Reading a minibinder's interface with a HEPN domain protein

The binder covers a mostly helical surface on a HEPN domain-containing protein from Thermofilum, where aromatic and aliphatic side chains lie among small polar residues and a few charged ones. The binder is a three-helix miniprotein of 64 residues. Nothing here is measured: all structures and outcomes are computed predictions.

Target sequence: MAVQWSVKSVKDYVDACSETRLREQCVREAEESVGTWVYRASYSFFLSGVLGRAIQRVPPDIAWKVHEYLVVKPRSRIPFDEQLYRVLIEVFRAVEESPATPEEKLHARRLRELVETALALRSSIERE

Starting binder sequence: SLAEEFFGHIVLAMTPIIRHAERTGDTERLRRAERFLRRQREKLGGMSPEQLEELRRQVRRDLQ

Here is the predicted structure of the unmutated complex.
Amino acid sequence: MAVQWSVKSVKDYVDACSETRLREQCVREAEESVGTWVYRASYSFFLSGVLGRAIQRVPPDIAWKVHEYLVVKPRSRIPFDEQLYRVLIEVFRAVEESPATPEEKLHARRLRELVETALALRSSIERE
Amino acid sequence: SLAEEFFGHIVLAMTPIIRHAERTGDTERLRRAERFLRRQREKLGGMSPEQLEELRRQVRRDLQ
């Protein structure tokens, strides 16, 4: 059962969690939950036809990277993987730039911003 | 049917990858793509109407 996340809610979680636990642990937990939700949302774009329509306009090498993560790798749980997140950003950007409905584009934008936030959080703990 | 609709969407998403793999002679990618499509067809075809409707509702919820 995946919890829907937003940029605000993931930041709020990390802040609240960090009051009583190590920030690195809080960030890793948030990334795992965000990754699970983002993967599920991406698969729903896949099933709904939104992804299939958007990906027709994407260079084949980028399209293959999308499907390598959705097709080849297990779909039950996705640990944090910077390469996977960068591919998902490209997927969501492709939806935003496609002839999708305004609602679908807004959802894709929200997911892209969430993935970008997760990458920024990871970078903040890796500098330390 | 709903199962055929879902599978059609999956096929559409895989088409650019399959065409590219064919053009480049990448038989391993073709084999993986075909295995994936076969598994999806079997999964969706084995679902009851109630399971398919539940999946449809989940998809809609996930895209909100």
């Amino acid at each position: 059962m995946a919890v829907q996340w937003s940029v605000k809610s993931v930041k709020d979680y990390v802040d609240a969690c960090s009051e009583t636990r190590l920030r690195e642990q809080c960030v890793r937990e948030a990334e795992e939950s965000v990754g699970t939700w983002v993967y599920r949302a991406s698969y729903s774009f896949f099933l709904s036809g939104v992804l299939g329509r958007a990906i027709q306009r994407v260079p084949p090498d980028i399209a293959w990277k999308v499907h390598e993560y959705l097709v080849v790798k297990p779909r039950s749980r996705i640990p944090f993987d910077e390469q996977l997140y960068r591919v998902l950003i490209e997927v969501f950007r492709a939806v935003e730039e496609s002839p999708a409905t305004p609602e679908e584009k807004l959802h894709a934008r929200r997911l892209r911003e969430l993935v970008e936030t997760a990458l920024a959080l990871r970078s903040s703990i890796e500098r330390e | 049917s709903l199962a055929e609709e879902f599978f059609g969407h999956i096929v559409l998403a895989m088409t650019p990858i399959i065409r590219h793999a064919e053009r480049t002679g990448d038989t391993e990618r073709l084999r993986r793509a075909e295995r994936f499509l076969r598994r999806q067809r079997e999964k969706l075809g084995g679902m009851s109407p109630e399971q398919l409707e539940e999946l449809r509702r989940q998809v809609r919820r996930d895209l909100q």

The binder's first helix runs along the target's F46 to G49 and on toward Q56, P60, W64 and H67. Its second helix reaches the target's F46, W64 and V71, and its third lies by the target's R40, S44, F45, L47 and H107. Every mutation is made in the binder, and each variant is compared with the baseline, the best design up to that point.

Q: Does V59→A, in the third helix, make the binder a weaker partner for the target?

A: Yes, it is predicted to be weaker. Valine rests against the target's S44 and L47, whereas the alanine variant cannot be placed with confidence. Losing two methyl groups probably leaves too little side chain to fill the space beside the leucine. The baseline keeps V59.

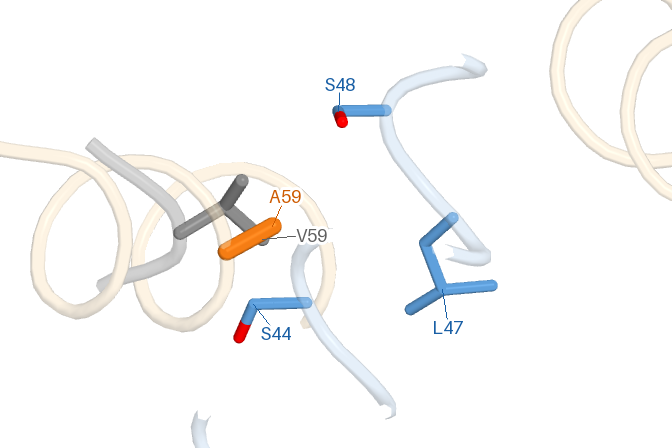
V59→A beside the target's S44, L47 and S48, with the old side chain gray, the new one orange and target residues blue. Dashes in these pictures mark polar contacts in a single prediction; the discussion ignores those that don't recur across predictions.

Q: For Q40→M, in the second helix, which way does binding move, if at all?

A: Predicted binding hardly moves. Glutamine hydrogen bonds to the target's Y43, while methionine only grazes that ring, and the binder's Q58 also loses touch with the target's R40. Both contacts appear dispensable. With nothing gained, the baseline stays.

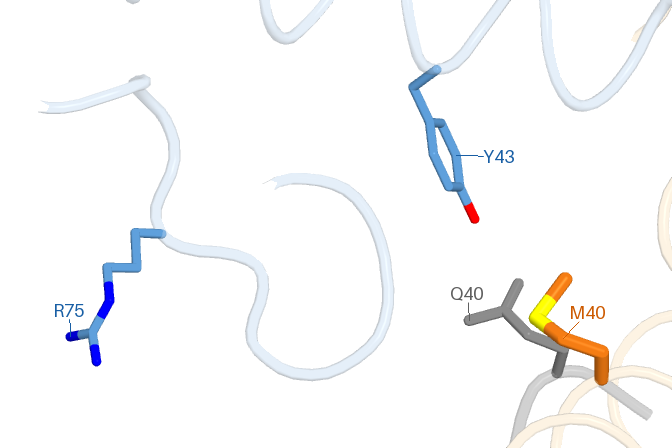
Q40→M with the target's Y43 and R75.

Q: If L63→P goes into the end of the third helix, is the complex more or less stable?

A: Much less stable, by prediction. Leucine lies against the target's S44, F45 and H107, but with proline no reliable binding arrangement emerges. Proline lacks a backbone NH and restricts the chain's geometry, so it may distort the helix end. It is discarded.

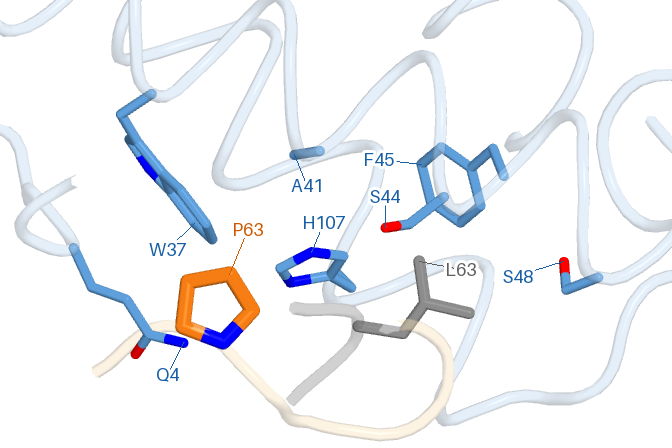
L63→P, laid onto the earlier design's pose, near the target's S44, F45 and H107.

Q: Does Q58→E, in the third helix, weaken binding?

A: No, predicted binding is essentially unchanged. Glutamine leans on the target's R40, and glutamate turns that contact into a salt bridge. An ion pair near solvent often gains little over the hydration it displaces, which may be the case here. Q58 remains.

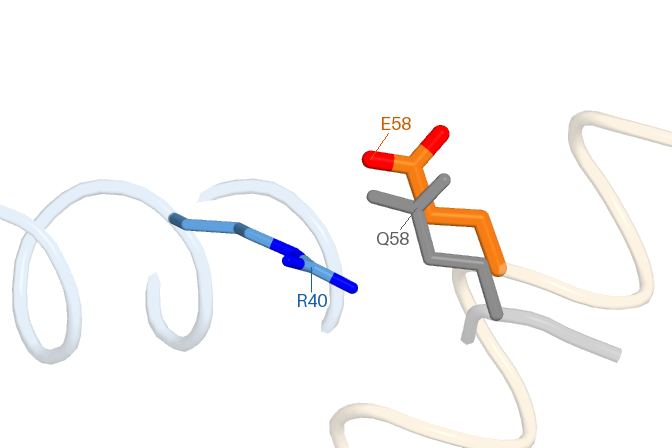
Q58→E next to the target's R40.

Q: In which direction, if any, does H20→V in the first helix shift binding?

A: No clear shift is predicted. Histidine and valine both sit against the target's P60, so a compact nonpolar side chain seems to serve as well as the ring. The baseline retains histidine.

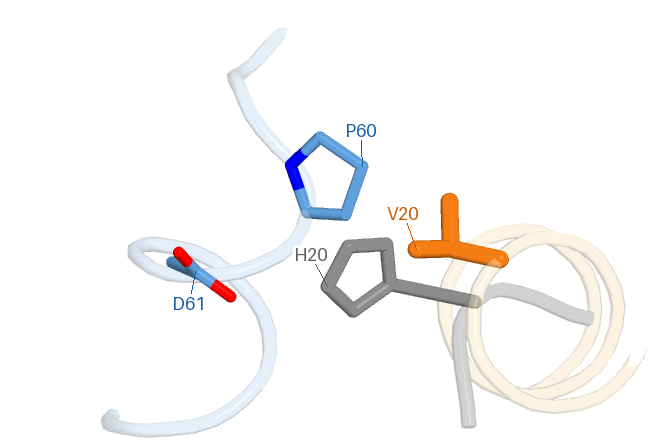
H20→V with the target's P60 and D61.

Q: With H9→Q in the first helix, would the complex be more or less stable?

A: Less stable in the model. Histidine lies along the target's L47, S48 and G49 and hydrogen bonds to the backbone of that stretch. Glutamine covers the same residues without the hydrogen bonding, and the backbone bond from the binder's L12 to the target's Q56 disappears too. The rigid ring probably holds its polar atoms in a position that the flexible amide does not match. H9 stays.

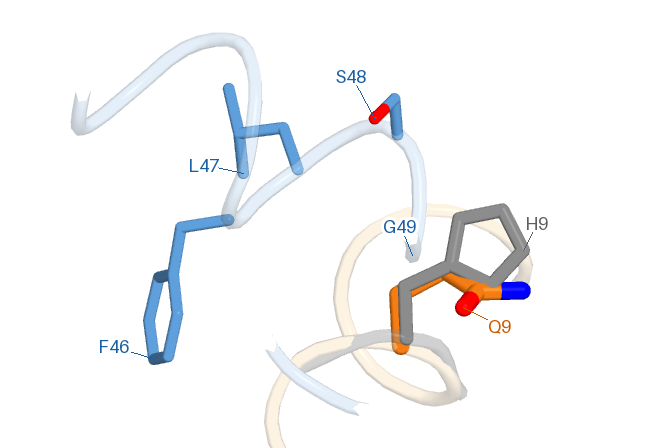
H9→Q along the target's F46, L47, S48 and G49.

Q: Does D62→H, in the third helix, loosen the binder's hold?

A: No, the predicted hold is about the same. Aspartate touches the target's W37, R40 and S44, with a salt bridge to R40, a hydrogen bond to S44 and a backbone bond to H107. Histidine keeps only the R40 packing and the backbone bond. The binder's Q40 and Q58 also lose their contacts with the target's Y43 and R40, respectively. The contacts do not explain why so much loss is tolerated. D62 is retained.

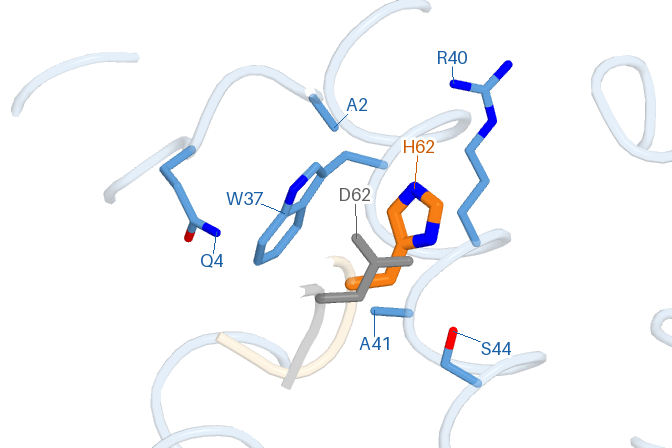
D62→H near the target's W37, R40 and S44.

Q: Does L12→G, in the first helix, send binding up or down?

A: Neither, according to the prediction. Leucine covers the target's G52 and R53 and makes a backbone hydrogen bond to Q56, which glycine merely brushes. Since removing the whole side chain has so little effect, it probably contributes little. The baseline is unchanged.

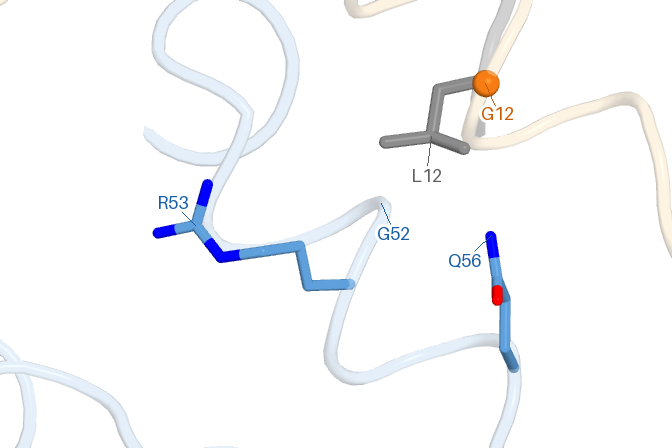
L12→G beside the target's G52, R53 and Q56.

Q: If F6→H goes into the first helix, does the complex gain or lose stability?

A: It is predicted to lose stability. Phenylalanine presses on the target's L47, while the position of the histidine variant on the target is uncertain. A smaller, polar ring is likely a poorer partner for a leucine side chain. F6 is kept.

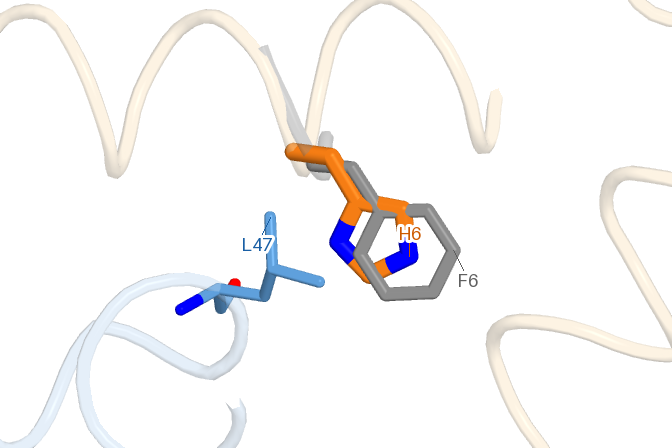
F6→H next to the target's L47.

Q: Does L63→S, at the end of the third helix, make a weaker binder?

A: No, a stronger one is predicted. Of leucine's partners on the target, S44, F45 and H107, serine keeps just F45. The binder's D62 also lets go of the target's S44, and its Q58 leaves the target's R40. These losses do not account for a gain. Perhaps a small polar residue lets the helix end settle more comfortably, without the backbone restriction of proline. This variant becomes the baseline.

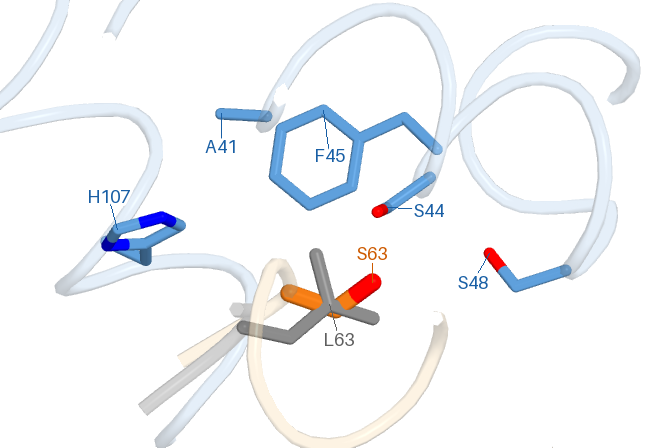
L63→S with the target's S44, F45 and H107.

Q: For D62→Q, now next to S63, what is the direction of any change in binding?

A: Downward: predicted binding deteriorates. Aspartate packs and forms a salt bridge with the target's R40, and bonds through the backbone to H107. Glutamine trades all this for a hydrogen bond to the target's S44, and the binder's Q64 also loses its backbone bond to H107. The lost charge may matter in this baseline, though it cannot be a general explanation, because histidine was tolerated in the starting design. D62 stays.

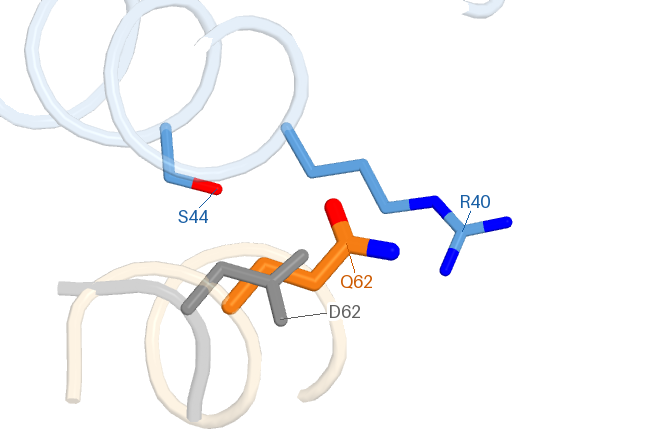
D62→Q near the target's R40 and S44.

Q: Would H20→R, in the first helix, leave the complex more or less stable?

A: Less stable, the model suggests. Arginine keeps histidine's contact with the target's P60 and adds a salt bridge to the target's D61, but the binder's R29 loses its own bridge to that aspartate. The two arginines may be competing for one partner, a problem that the neutral valine would not create. The mutation is dropped.

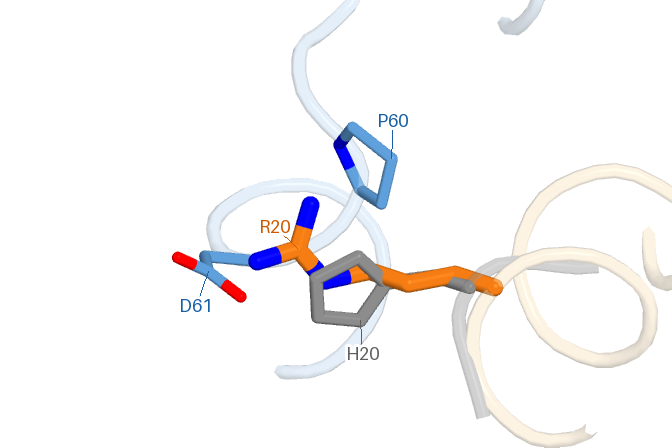
H20→R with the target's P60 and D61.

Q: Does V59→H, in the third helix, weaken binding?

A: Yes, predicted binding is far weaker. In this baseline valine nestles among the target's S44, L47 and S48, and with histidine the model finds no convincing fit. Taken with the alanine result, this suggests a snug site that wants a medium-sized nonpolar group. V59 remains.

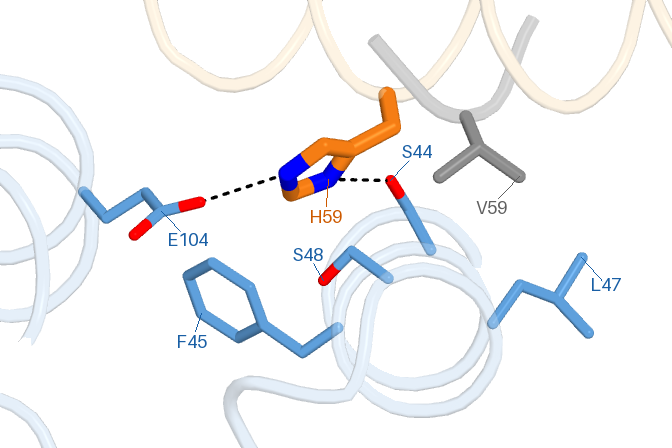
V59→H near the target's S44, L47 and S48.

Q: Which way, if either, does binding go with A13→D in the first helix?

A: Sharply downward in the prediction. Alanine's methyl group sits on the target's F46, and the aspartate variant has no dependable placement. A carboxylate forced against a phenyl ring would probably shed water with little compensation. The baseline keeps alanine.

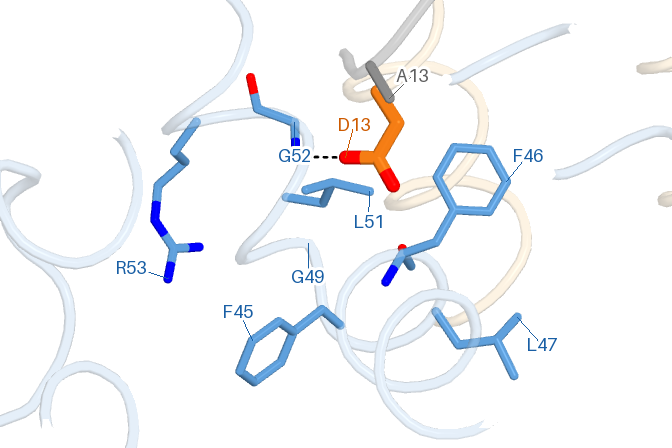
A13→D near the target's F46, L47 and G52.

Q: If K43→E goes into the second helix, is the complex more or less stable?

A: About equally stable, as modelled. Lysine makes only glancing contact with the target's Y43, and glutamate makes no lasting contact with the target at all. Tolerance of a charge reversal suggests a position outside the working interface. K43 stays.

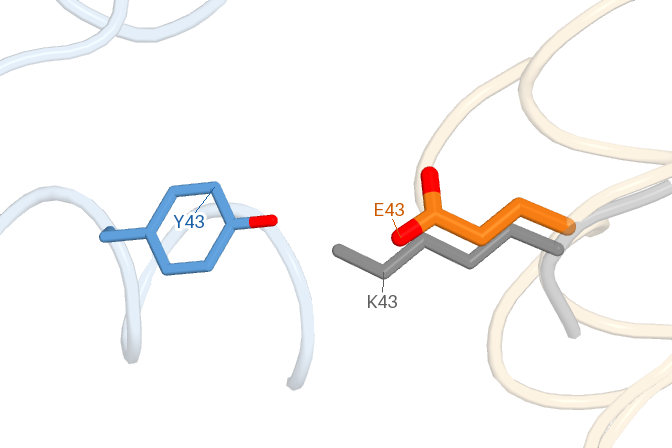
K43→E with the target's Y43.

Q: Does E22→R, in the first helix, make the binder weaker?

A: No, it is predicted to bind more strongly. Neither glutamate nor arginine is in sustained contact with the target, although the binder's F36 now also reaches the target's H67. The effect is presumably indirect, perhaps through overall charge or the way the binder's helices sit together, and the contacts leave the cause open. R22 joins S63 in the baseline.

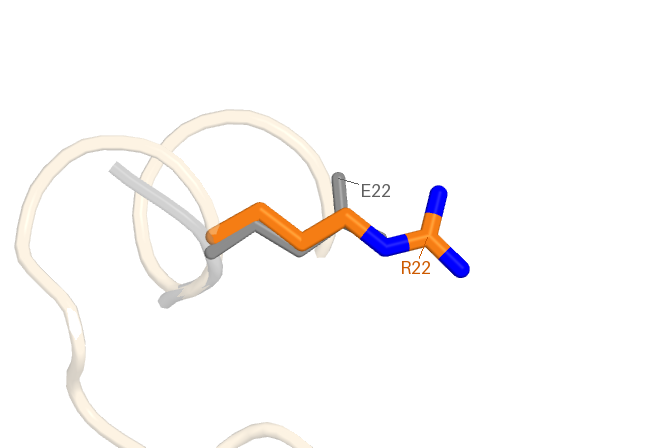
E22→R, with no target residue close enough to be drawn.

Q: When D62→Q is made in the baseline carrying R22 and S63, which way does binding move?

A: Steeply downward, by prediction. Glutamine preserves the backbone bond to the target's H107 but lacks aspartate's salt bridge to the target's R40. Both designs with S63 therefore prefer aspartate to glutamine. They may lean on that ion pair more than the starting design did, though histidine was never tested alongside S63. D62 is kept.

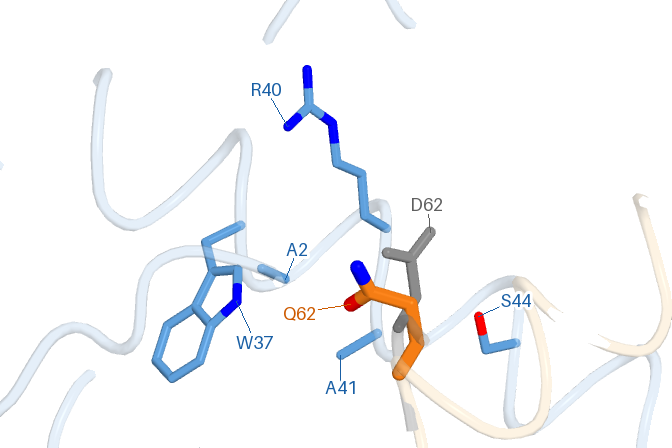
D62→Q near the target's W37, R40 and S44.

Q: With R32→Y in the second helix, is the complex more or less stable?

A: More stable in the prediction. Arginine touches only the target's W64. Tyrosine lies against the target's W64, H67 and V72 and hydrogen bonds to H67. A broad ring with a polar tip seems well suited to this partly aromatic patch, even though the binder's R29 loses its salt bridge to the target's D61. Y32 enters the baseline.

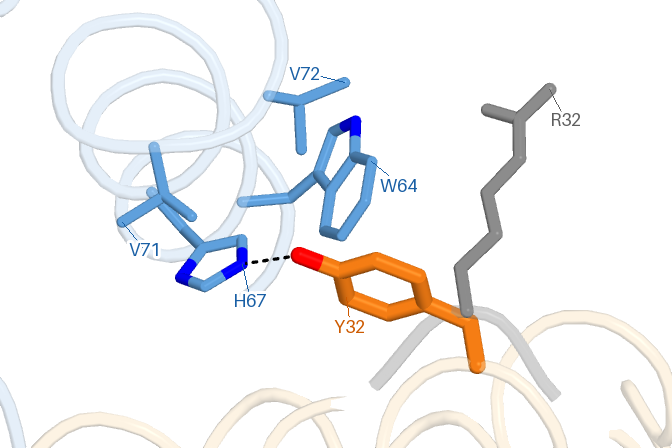
R32→Y among the target's W64, H67, V71 and V72.

Q: Does A13→K, in the first helix, make a weaker binder?

A: Yes, a far weaker one in the model. Lysine keeps alanine's contact with the target's F46, extends to its I55 and hydrogen bonds to its H67, while the binder's Y32 loses touch with the target's V72. Despite the added contacts, lysine probably shares aspartate's problem of putting a larger, charged group into a tight nonpolar space. A13 stays.

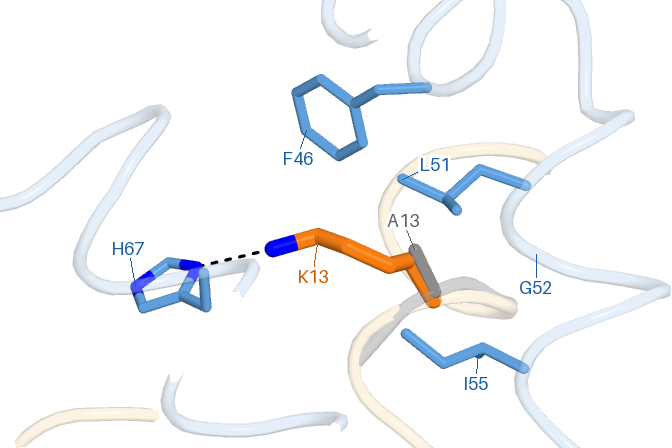
A13→K near the target's F46, I55 and H67.

The best design overall carries E22→R, R32→Y and L63→S. It ranks far above the starting binder in predicted binding, and its interface is modelled with confidence.

Final binder sequence: SLAEEFFGHIVLAMTPIIRHARRTGDTERLRYAERFLRRQREKLGGMSPEQLEELRRQVRRDSQ

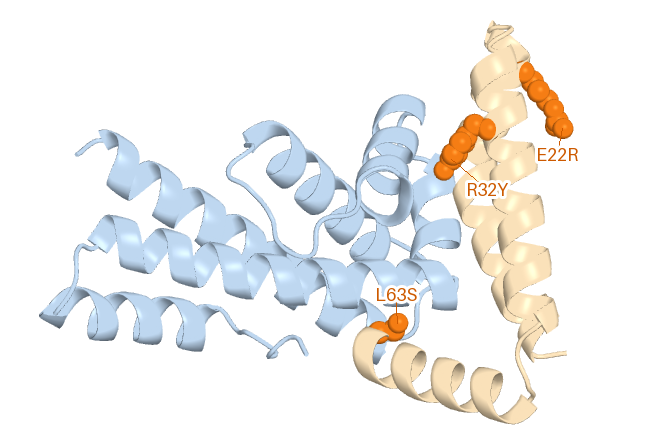
The final complex, with the target pale blue, the binder pale orange and the side chains that differ from the start shown as orange spheres.

The predictions favor a binder that fits closely around the target's F46 and L47. That means a nonpolar ring at binder position 6, a small alanine at 13, a medium-sized nonpolar valine at 59, and histidine at 9 to hydrogen bond with the target's backbone from L47 to G49. The binder's I10, M14, I17 and F36 add nonpolar contact but were never varied.

Around that center, the predictions favor tyrosine at binder position 32 against the target's W64, H67 and V72, serine at 63 by the target's F45 and, with that serine present, aspartate at 62 paired with the target's R40. Arginine at 22 helps without touching the target. Binder positions 12, 40, 43 and 58 each tolerate the one substitution tried.

The changes to avoid, on these predictions, are a charge at binder position 13, alanine or histidine at 59, histidine at 6, glutamine at 9 or 62, proline at 63 and arginine at 20. An added salt bridge or hydrogen bond is not enough to raise predicted binding when the side chain that makes it suits its surroundings poorly.